How does a small protein grip a surface where greasy side chains sit among charged ones? It has to cover the hydrophobic groups while leaving each charge with water or a suitable partner. That is the problem posed by this site on a DUF2147 domain-containing protein from a Porticoccaceae bacterium, whose strands and loops mix valine, isoleucine and phenylalanine with lysine and arginine.

The target sequence: MKNRISFIKYFTTFSLLFFINSEFALSNDLSKLFGNWKHREKPVWININPDTNIGKGIIIKNDDDPTSIGKFLFIDLLSDEDHFSGKIYVPQLGRFHPMKAEISDSGNIKVLVKVGFIKRTVYFDKQT

The starting minibinder, 92 residues long: MTEQEREDRAMLKFIVEEVEDPALFSEEPGDSALNDDEYRDFVRKSLKIVARFANKPESDYSWVTEAQEAMSRAEFKEHFLAVLRSVIAAKQ

In silico complex, binder last:
Amino acid sequence: MKNRISFIKYFTTFSLLFFINSEFALSNDLSKLFGNWKHREKPVWININPDTNIGKGIIIKNDDDPTSIGKFLFIDLLSDEDHFSGKIYVPQLGRFHPMKAEISDSGNIKVLVKVGFIKRTVYFDKQT
Amino acid sequence: MTEQEREDRAMLKFIVEEVEDPALFSEEPGDSALNDDEYRDFVRKSLKIVARFANKPESDYSWVTEAQEAMSRAEFKEHFLAVLRSVIAAKQ
């Protein structure tokens, strides 16, 4: 029985864009995302680490809300050849939302965030 | 208030914040700026949520899309924000 529930809408693009086999499910190369990054427009800094909090981006500094330090901005990060997917926290709605990400030609993370019908681009700039 | 109504209120508040971003309705090209098709689609989809939240038919808001076609983006933005804020306030 094919079940068409509302949650499928948020993951349909993910399902349509790749096929899963056991080899891809065991390989998740996030190395291009590792490091410290700054949100281009807000005073938020994150770390993505190869050895701790795997598949997550942790807030290491946030001048608008210091209590968010140590919380996750990104979760469920997955590599899919030339792009990445996962979820990003949207404070206004109090939950994580689907996003897709890629490394731009200039070496920044370009994130497409989906909130219902709204798609917004968010940039994170590499920090030294 | 039902869970759907709570979610719609939160989404309408999020839409208000998006429209308050000066880049979104800008007529100048940019990463955040909507082209004309996106601009119409954004307003149309927002009004579906407005109508559902207000428990009114979508046709009650057809004047908003007519106004969108009749005025500049800067002028329409003020009217659109007023509609969104009024609907949100009515169910506090």

All structures and binding effects described here come from a computational model, with no measurement at the bench. Each round compares one replacement in the binder with the reference, the best design so far.

## Round 1: Leucine at 14

What does p.Phe14Leu do, when this ring on the binder's first helix rests against target Gln92, Val115 and Ile118? Predicted binding is essentially unchanged, and Phe14 stays. Leucine loses Ile118 but keeps the other two, apparently enough coverage here.

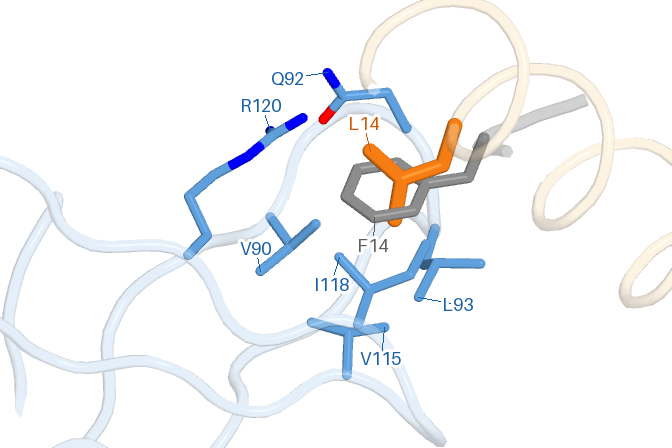
The p.Phe14Leu replacement, with the old side chain gray, the new one orange, and target residues including Gln92, Val115 and Ile118 blue. In every panel, a dashed line is a polar contact in that particular model; the text goes by what most predictions agree on, which may be fewer bonds.

## Round 2: Leucine at 46

Binder Ser46, on the second helix, only grazes target Phe117, so how does p.Ser46Leu fare? Predicted affinity decreases sharply. The model finds no reliable placement for the binder, perhaps because leucine needs more room than this spot offers.

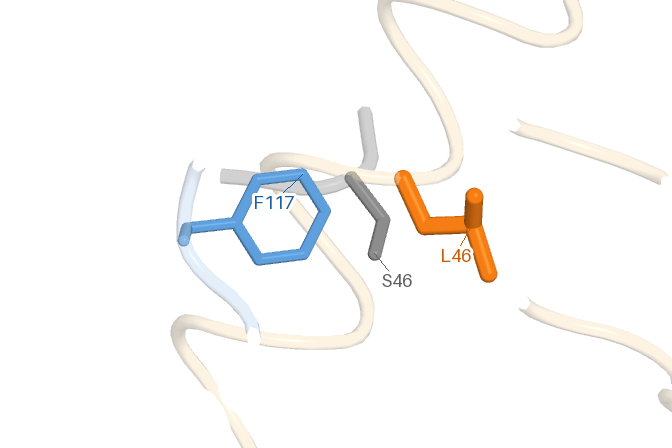
The p.Ser46Leu replacement beside target Phe117.

## Round 3: Isoleucine at 46

What about p.Ser46Ile, a differently branched shape at the same glancing contact with target Phe117? This variant is a poorer predicted binder. Its docking is also uncertain, so crowding remains a guess.

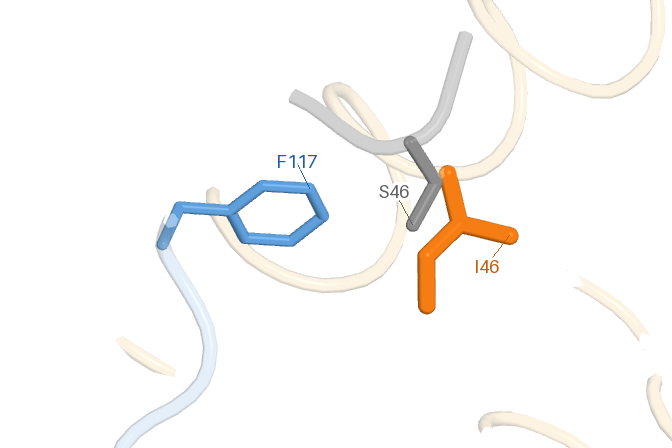
Target Phe117 with p.Ser46Ile.

## Round 4: Asparagine at 32

Does p.Ser32Asn matter, given that this binder loop serine has no lasting contact with the target? Predicted affinity increases greatly, and the variant becomes the reference. Asn32 lies against target Thr121 and hydrogen-bonds to its backbone. The binder shifts, bringing its Asp31 against Thr121 and taking its Ile49 off target Phe117. The longer amide side chain probably reaches a strand that serine cannot, anchoring the loop.

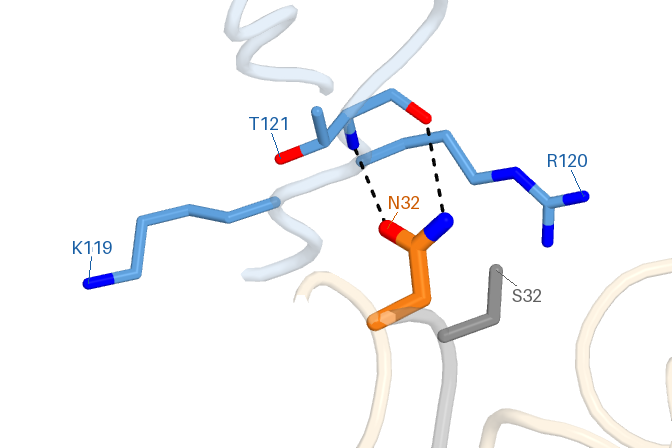
The p.Ser32Asn replacement with target Lys119, Arg120 and Thr121.

## Round 5: Tyrosine at 42

What happens when p.Phe42Tyr adds a hydroxyl to a second-helix ring that leans on target Phe117 and Ile118? The calculation strongly disfavors it. The binder docks differently, with Tyr42 against target Leu93 and Arg95. A hydroxyl may be too costly to bury in the original hydrophobic contact.

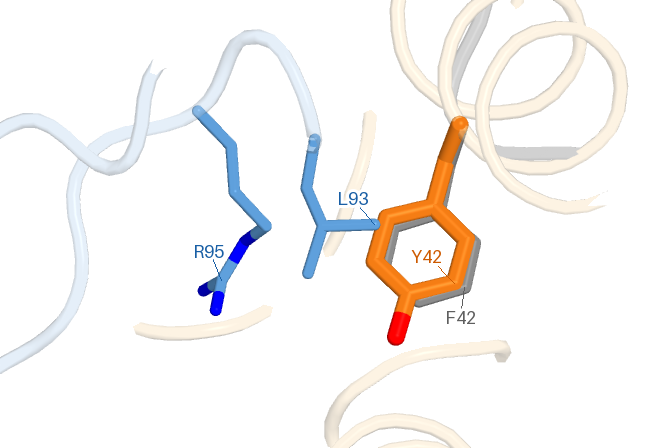
The p.Phe42Tyr replacement near target Leu93 and Arg95, with the old binder overlaid on the new pose.

## Round 6: Lysine at 10

Binder Ala10, on the first helix, just brushes target Gln92 and Leu93, so what does p.Ala10Lys bring? Predicted binding is about the same, and alanine is kept. Lysine makes equally faint contact, suggesting that its charge stays in water.

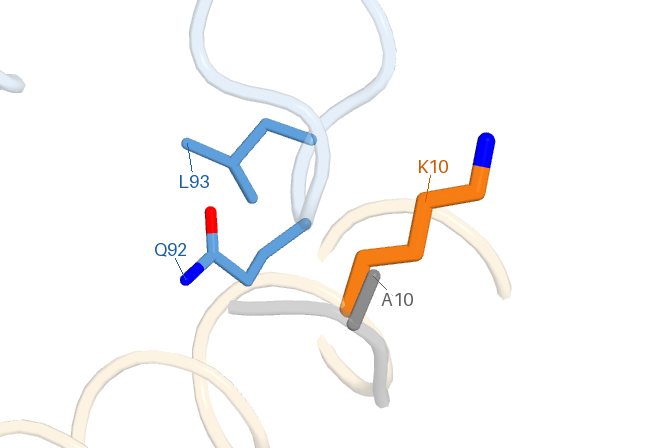
Target Gln92 and Leu93 with p.Ala10Lys.

## Round 7: Serine at 14

How does p.Phe14Ser perform, now that binder Phe14 covers target Val90, Gln92, Val115 and Ile118? Predicted binding is greatly reduced, and no trustworthy arrangement emerges. Since leucine is tolerated in the starting design, the likely requirement is hydrophobic bulk, aromatic or otherwise.

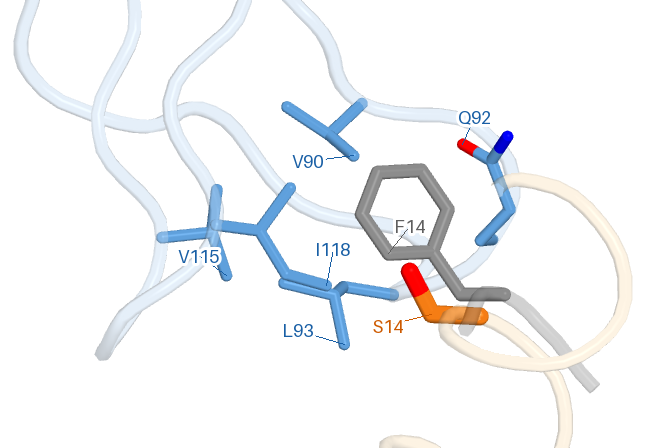
The p.Phe14Ser replacement among target Val90, Gln92, Leu93, Val115 and Ile118.

## Round 8: Tyrosine at 18

What follows from p.Glu18Tyr, where the first-helix glutamate touches target Ile118 and forms a salt bridge with Arg120? Predicted affinity decreases. Tyrosine keeps Ile118 and hydrogen-bonds to the backbone of target Lys119, while binder Ile49 returns to target Phe117. These gains seem not to repay losing Arg120.

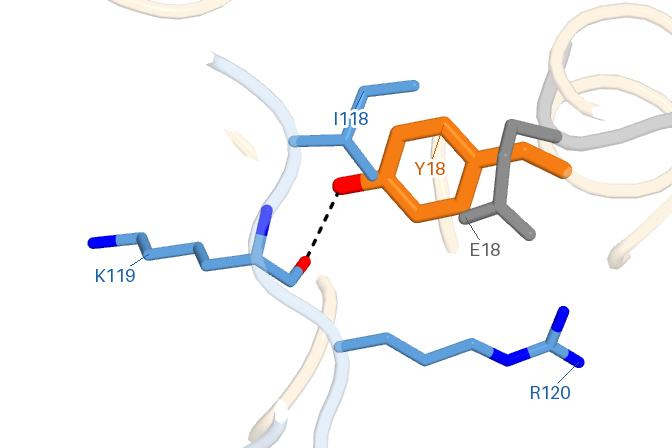
The p.Glu18Tyr replacement with target Ile118, Lys119 and Arg120.

## Round 9: Glycine at 10

Does p.Ala10Gly, which removes the methyl group skimming target Gln92 and Leu93, make a difference? Predicted binding is effectively unchanged, so the reference stands. Glycine skims the same pair, binder Met11 and Ile49 pick up target Phe117, and binder Glu17 forms a salt bridge with target Lys42. Why these additions bring no benefit is unclear.

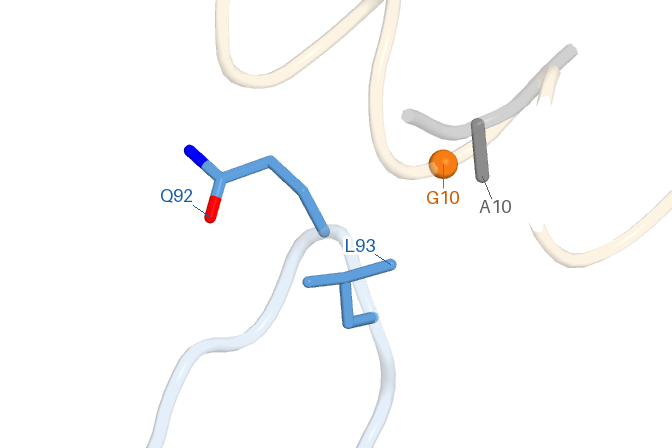
Target Gln92 and Leu93 beside p.Ala10Gly.

## Round 10: Alanine at 31

Binder loop residue Asp31 pairs with the charge of target Lys110, touches Thr121 and Tyr123, and hydrogen-bonds to Tyr123. Where does p.Ala substitution leave it, in the form of p.Asp31Ala? The variant is a much poorer predicted binder. Alanine retains only Thr121, which suggests that the carboxylate's polar interactions help hold the loop down.

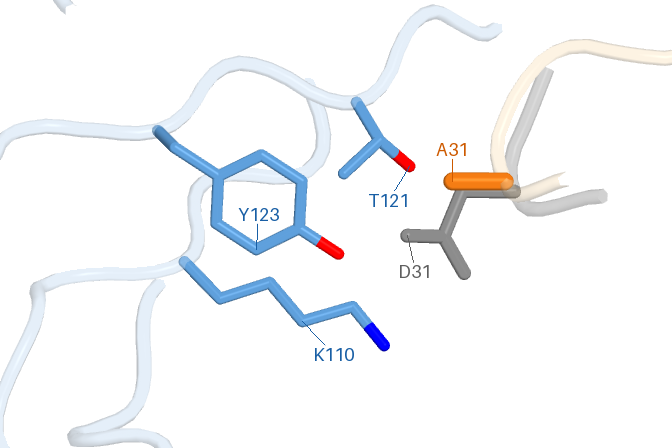
The p.Asp31Ala replacement with target Lys110, Thr121 and Tyr123.

## Round 11: Arginine at 7

What is the effect of p.Glu7Arg, at a first-helix glutamate salt-bridged to target Arg95? Predicted binding is reduced. Arg7 finds no stable partner, plausibly because two positive charges now face each other. A new salt bridge from binder Glu38 to target Lys119 appears insufficient to compensate.

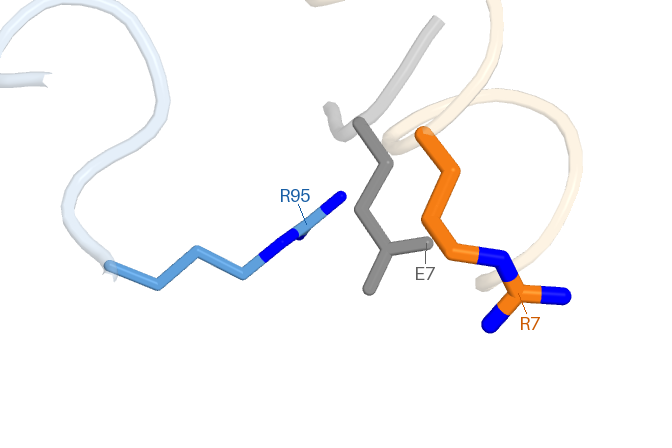
Target Arg95 with p.Glu7Arg.

## Round 12: Threonine at 46

How is p.Ser46Thr received where serine lightly meets target Phe117? Predicted affinity holds roughly level, and serine remains. Threonine touches Phe117 just as lightly, and binder Ile15 gains contact with target Ile118. Set beside leucine and isoleucine, this points to a preference for small, polar side chains.

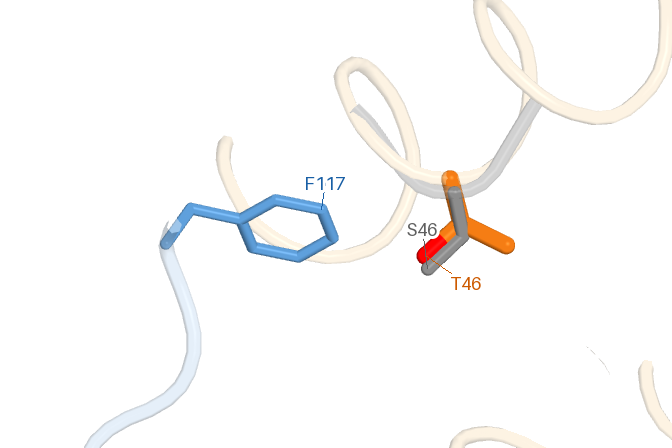
The p.Ser46Thr replacement next to target Phe117.

## Round 13: Aspartate at 18

What if p.Glu18Asp keeps the charge but shortens the side chain that contacts target Ile118 and Arg120? Predicted affinity decreases steeply, and the model cannot place the binder with confidence. Charge alone is evidently not enough, and aspartate may lack the reach to serve both partners.

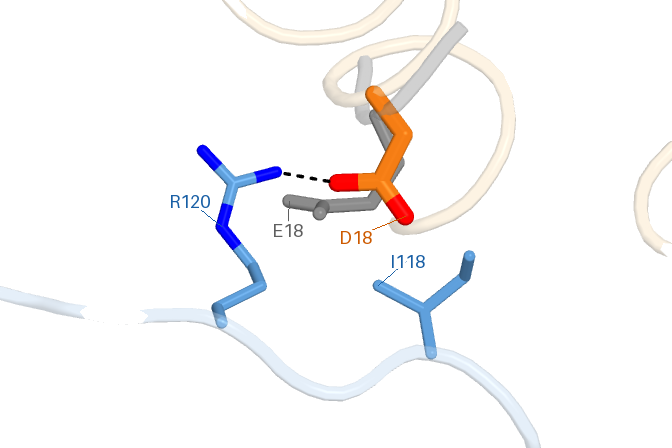
Target Ile118 and Arg120 with p.Glu18Asp.

## Round 14: Isoleucine at 11

Binder Met11, on the first helix, nestles against target Leu93, Val115 and Ile118, so how does p.Met11Ile compare? It is disfavored by the calculation. Isoleucine makes only slight contact with Leu93. Both residues are hydrophobic, but methionine's longer, flexible chain probably extends where a branched one cannot.

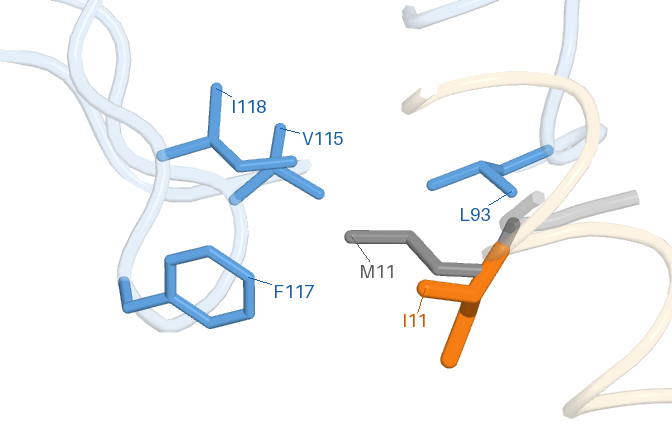
The p.Met11Ile replacement among target Leu93, Val115, Phe117 and Ile118.

## Round 15: Glutamine at 18

What if p.Glu18Gln keeps the length but removes the charge of the glutamate that touches target Ile118 and pairs with Arg120? Predicted binding is improved, and this variant becomes the reference. Gln18 still meets Ile118 and now hydrogen-bonds to Arg120, which also gains a contact from binder Leu24 and a hydrogen bond from binder Asn32. Unlike tyrosine or aspartate, glutamine preserves glutamate's shape, and its neutral amide may let the arginine settle against the binder's loop.

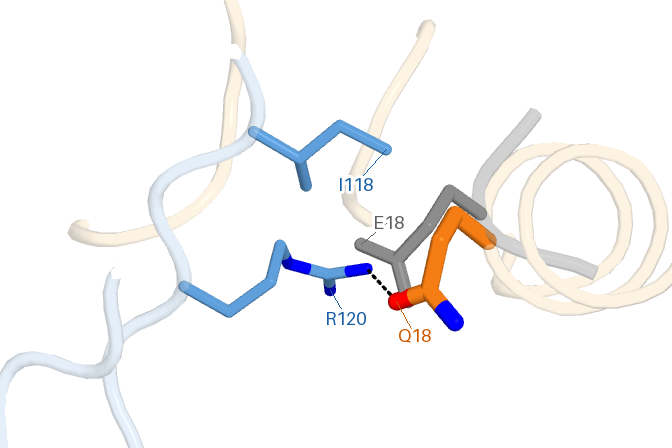
The p.Glu18Gln replacement beside target Ile118 and Arg120.

## Round 16: Glycine at 31

In this reference, binder Asp31 lies against target Thr121 and Tyr123 and hydrogen-bonds to the latter. What does p.Asp31Gly do? Predicted binding is sharply reduced. Glycine keeps no persistent contact, and as with alanine, losing the bond to Tyr123 is a likely cause. A floppier loop may add to the cost.

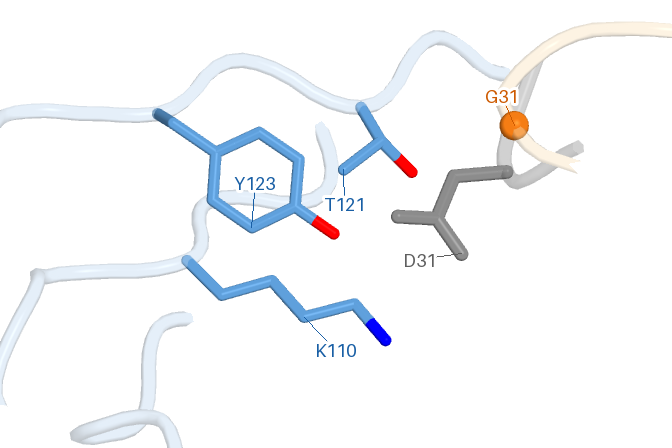
Target Lys110, Thr121 and Tyr123 with p.Asp31Gly.

## What the predictions favor

The best design of the series carries p.Glu18Gln + p.Ser32Asn. It is a far better predicted binder than the start, with a confidently modelled interface.

Its sequence: MTEQEREDRAMLKFIVEQVEDPALFSEEPGDNALNDDEYRDFVRKSLKIVARFANKPESDYSWVTEAQEAMSRAEFKEHFLAVLRSVIAAKQ

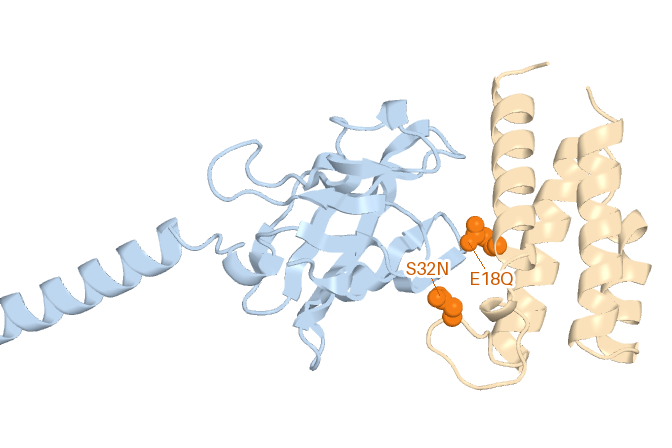
The final complex, with the target pale blue, the binder pale orange, and the side chains of p.Glu18Gln + p.Ser32Asn as orange spheres.

The predictions favor a hydrophobic center over target Leu93, Val115, Phe117 and Ile118. The binder supplies it with a flexible methionine at 11, phenylalanine or leucine at 14, and phenylalanine at 42, with Ile15 and Lys45 also resting on target Phe117.

Around that center, they favor polar side chains of suitable reach. On the binder, that means glutamate at 7 for target Arg95, glutamine at 18 for Arg120, aspartate at 31 for Tyr123, and asparagine at 32 for the backbone of Thr121. Binder position 10 accepts alanine, lysine or glycine, while 46 does best with serine or threonine.

The binder choices that the calculation disfavors are a positive charge at 7, isoleucine at 11, serine at 14, a shorter acid or bulky ring at 18, loss of the carboxylate at 31, an added hydroxyl at 42, and larger hydrophobic side chains at 46.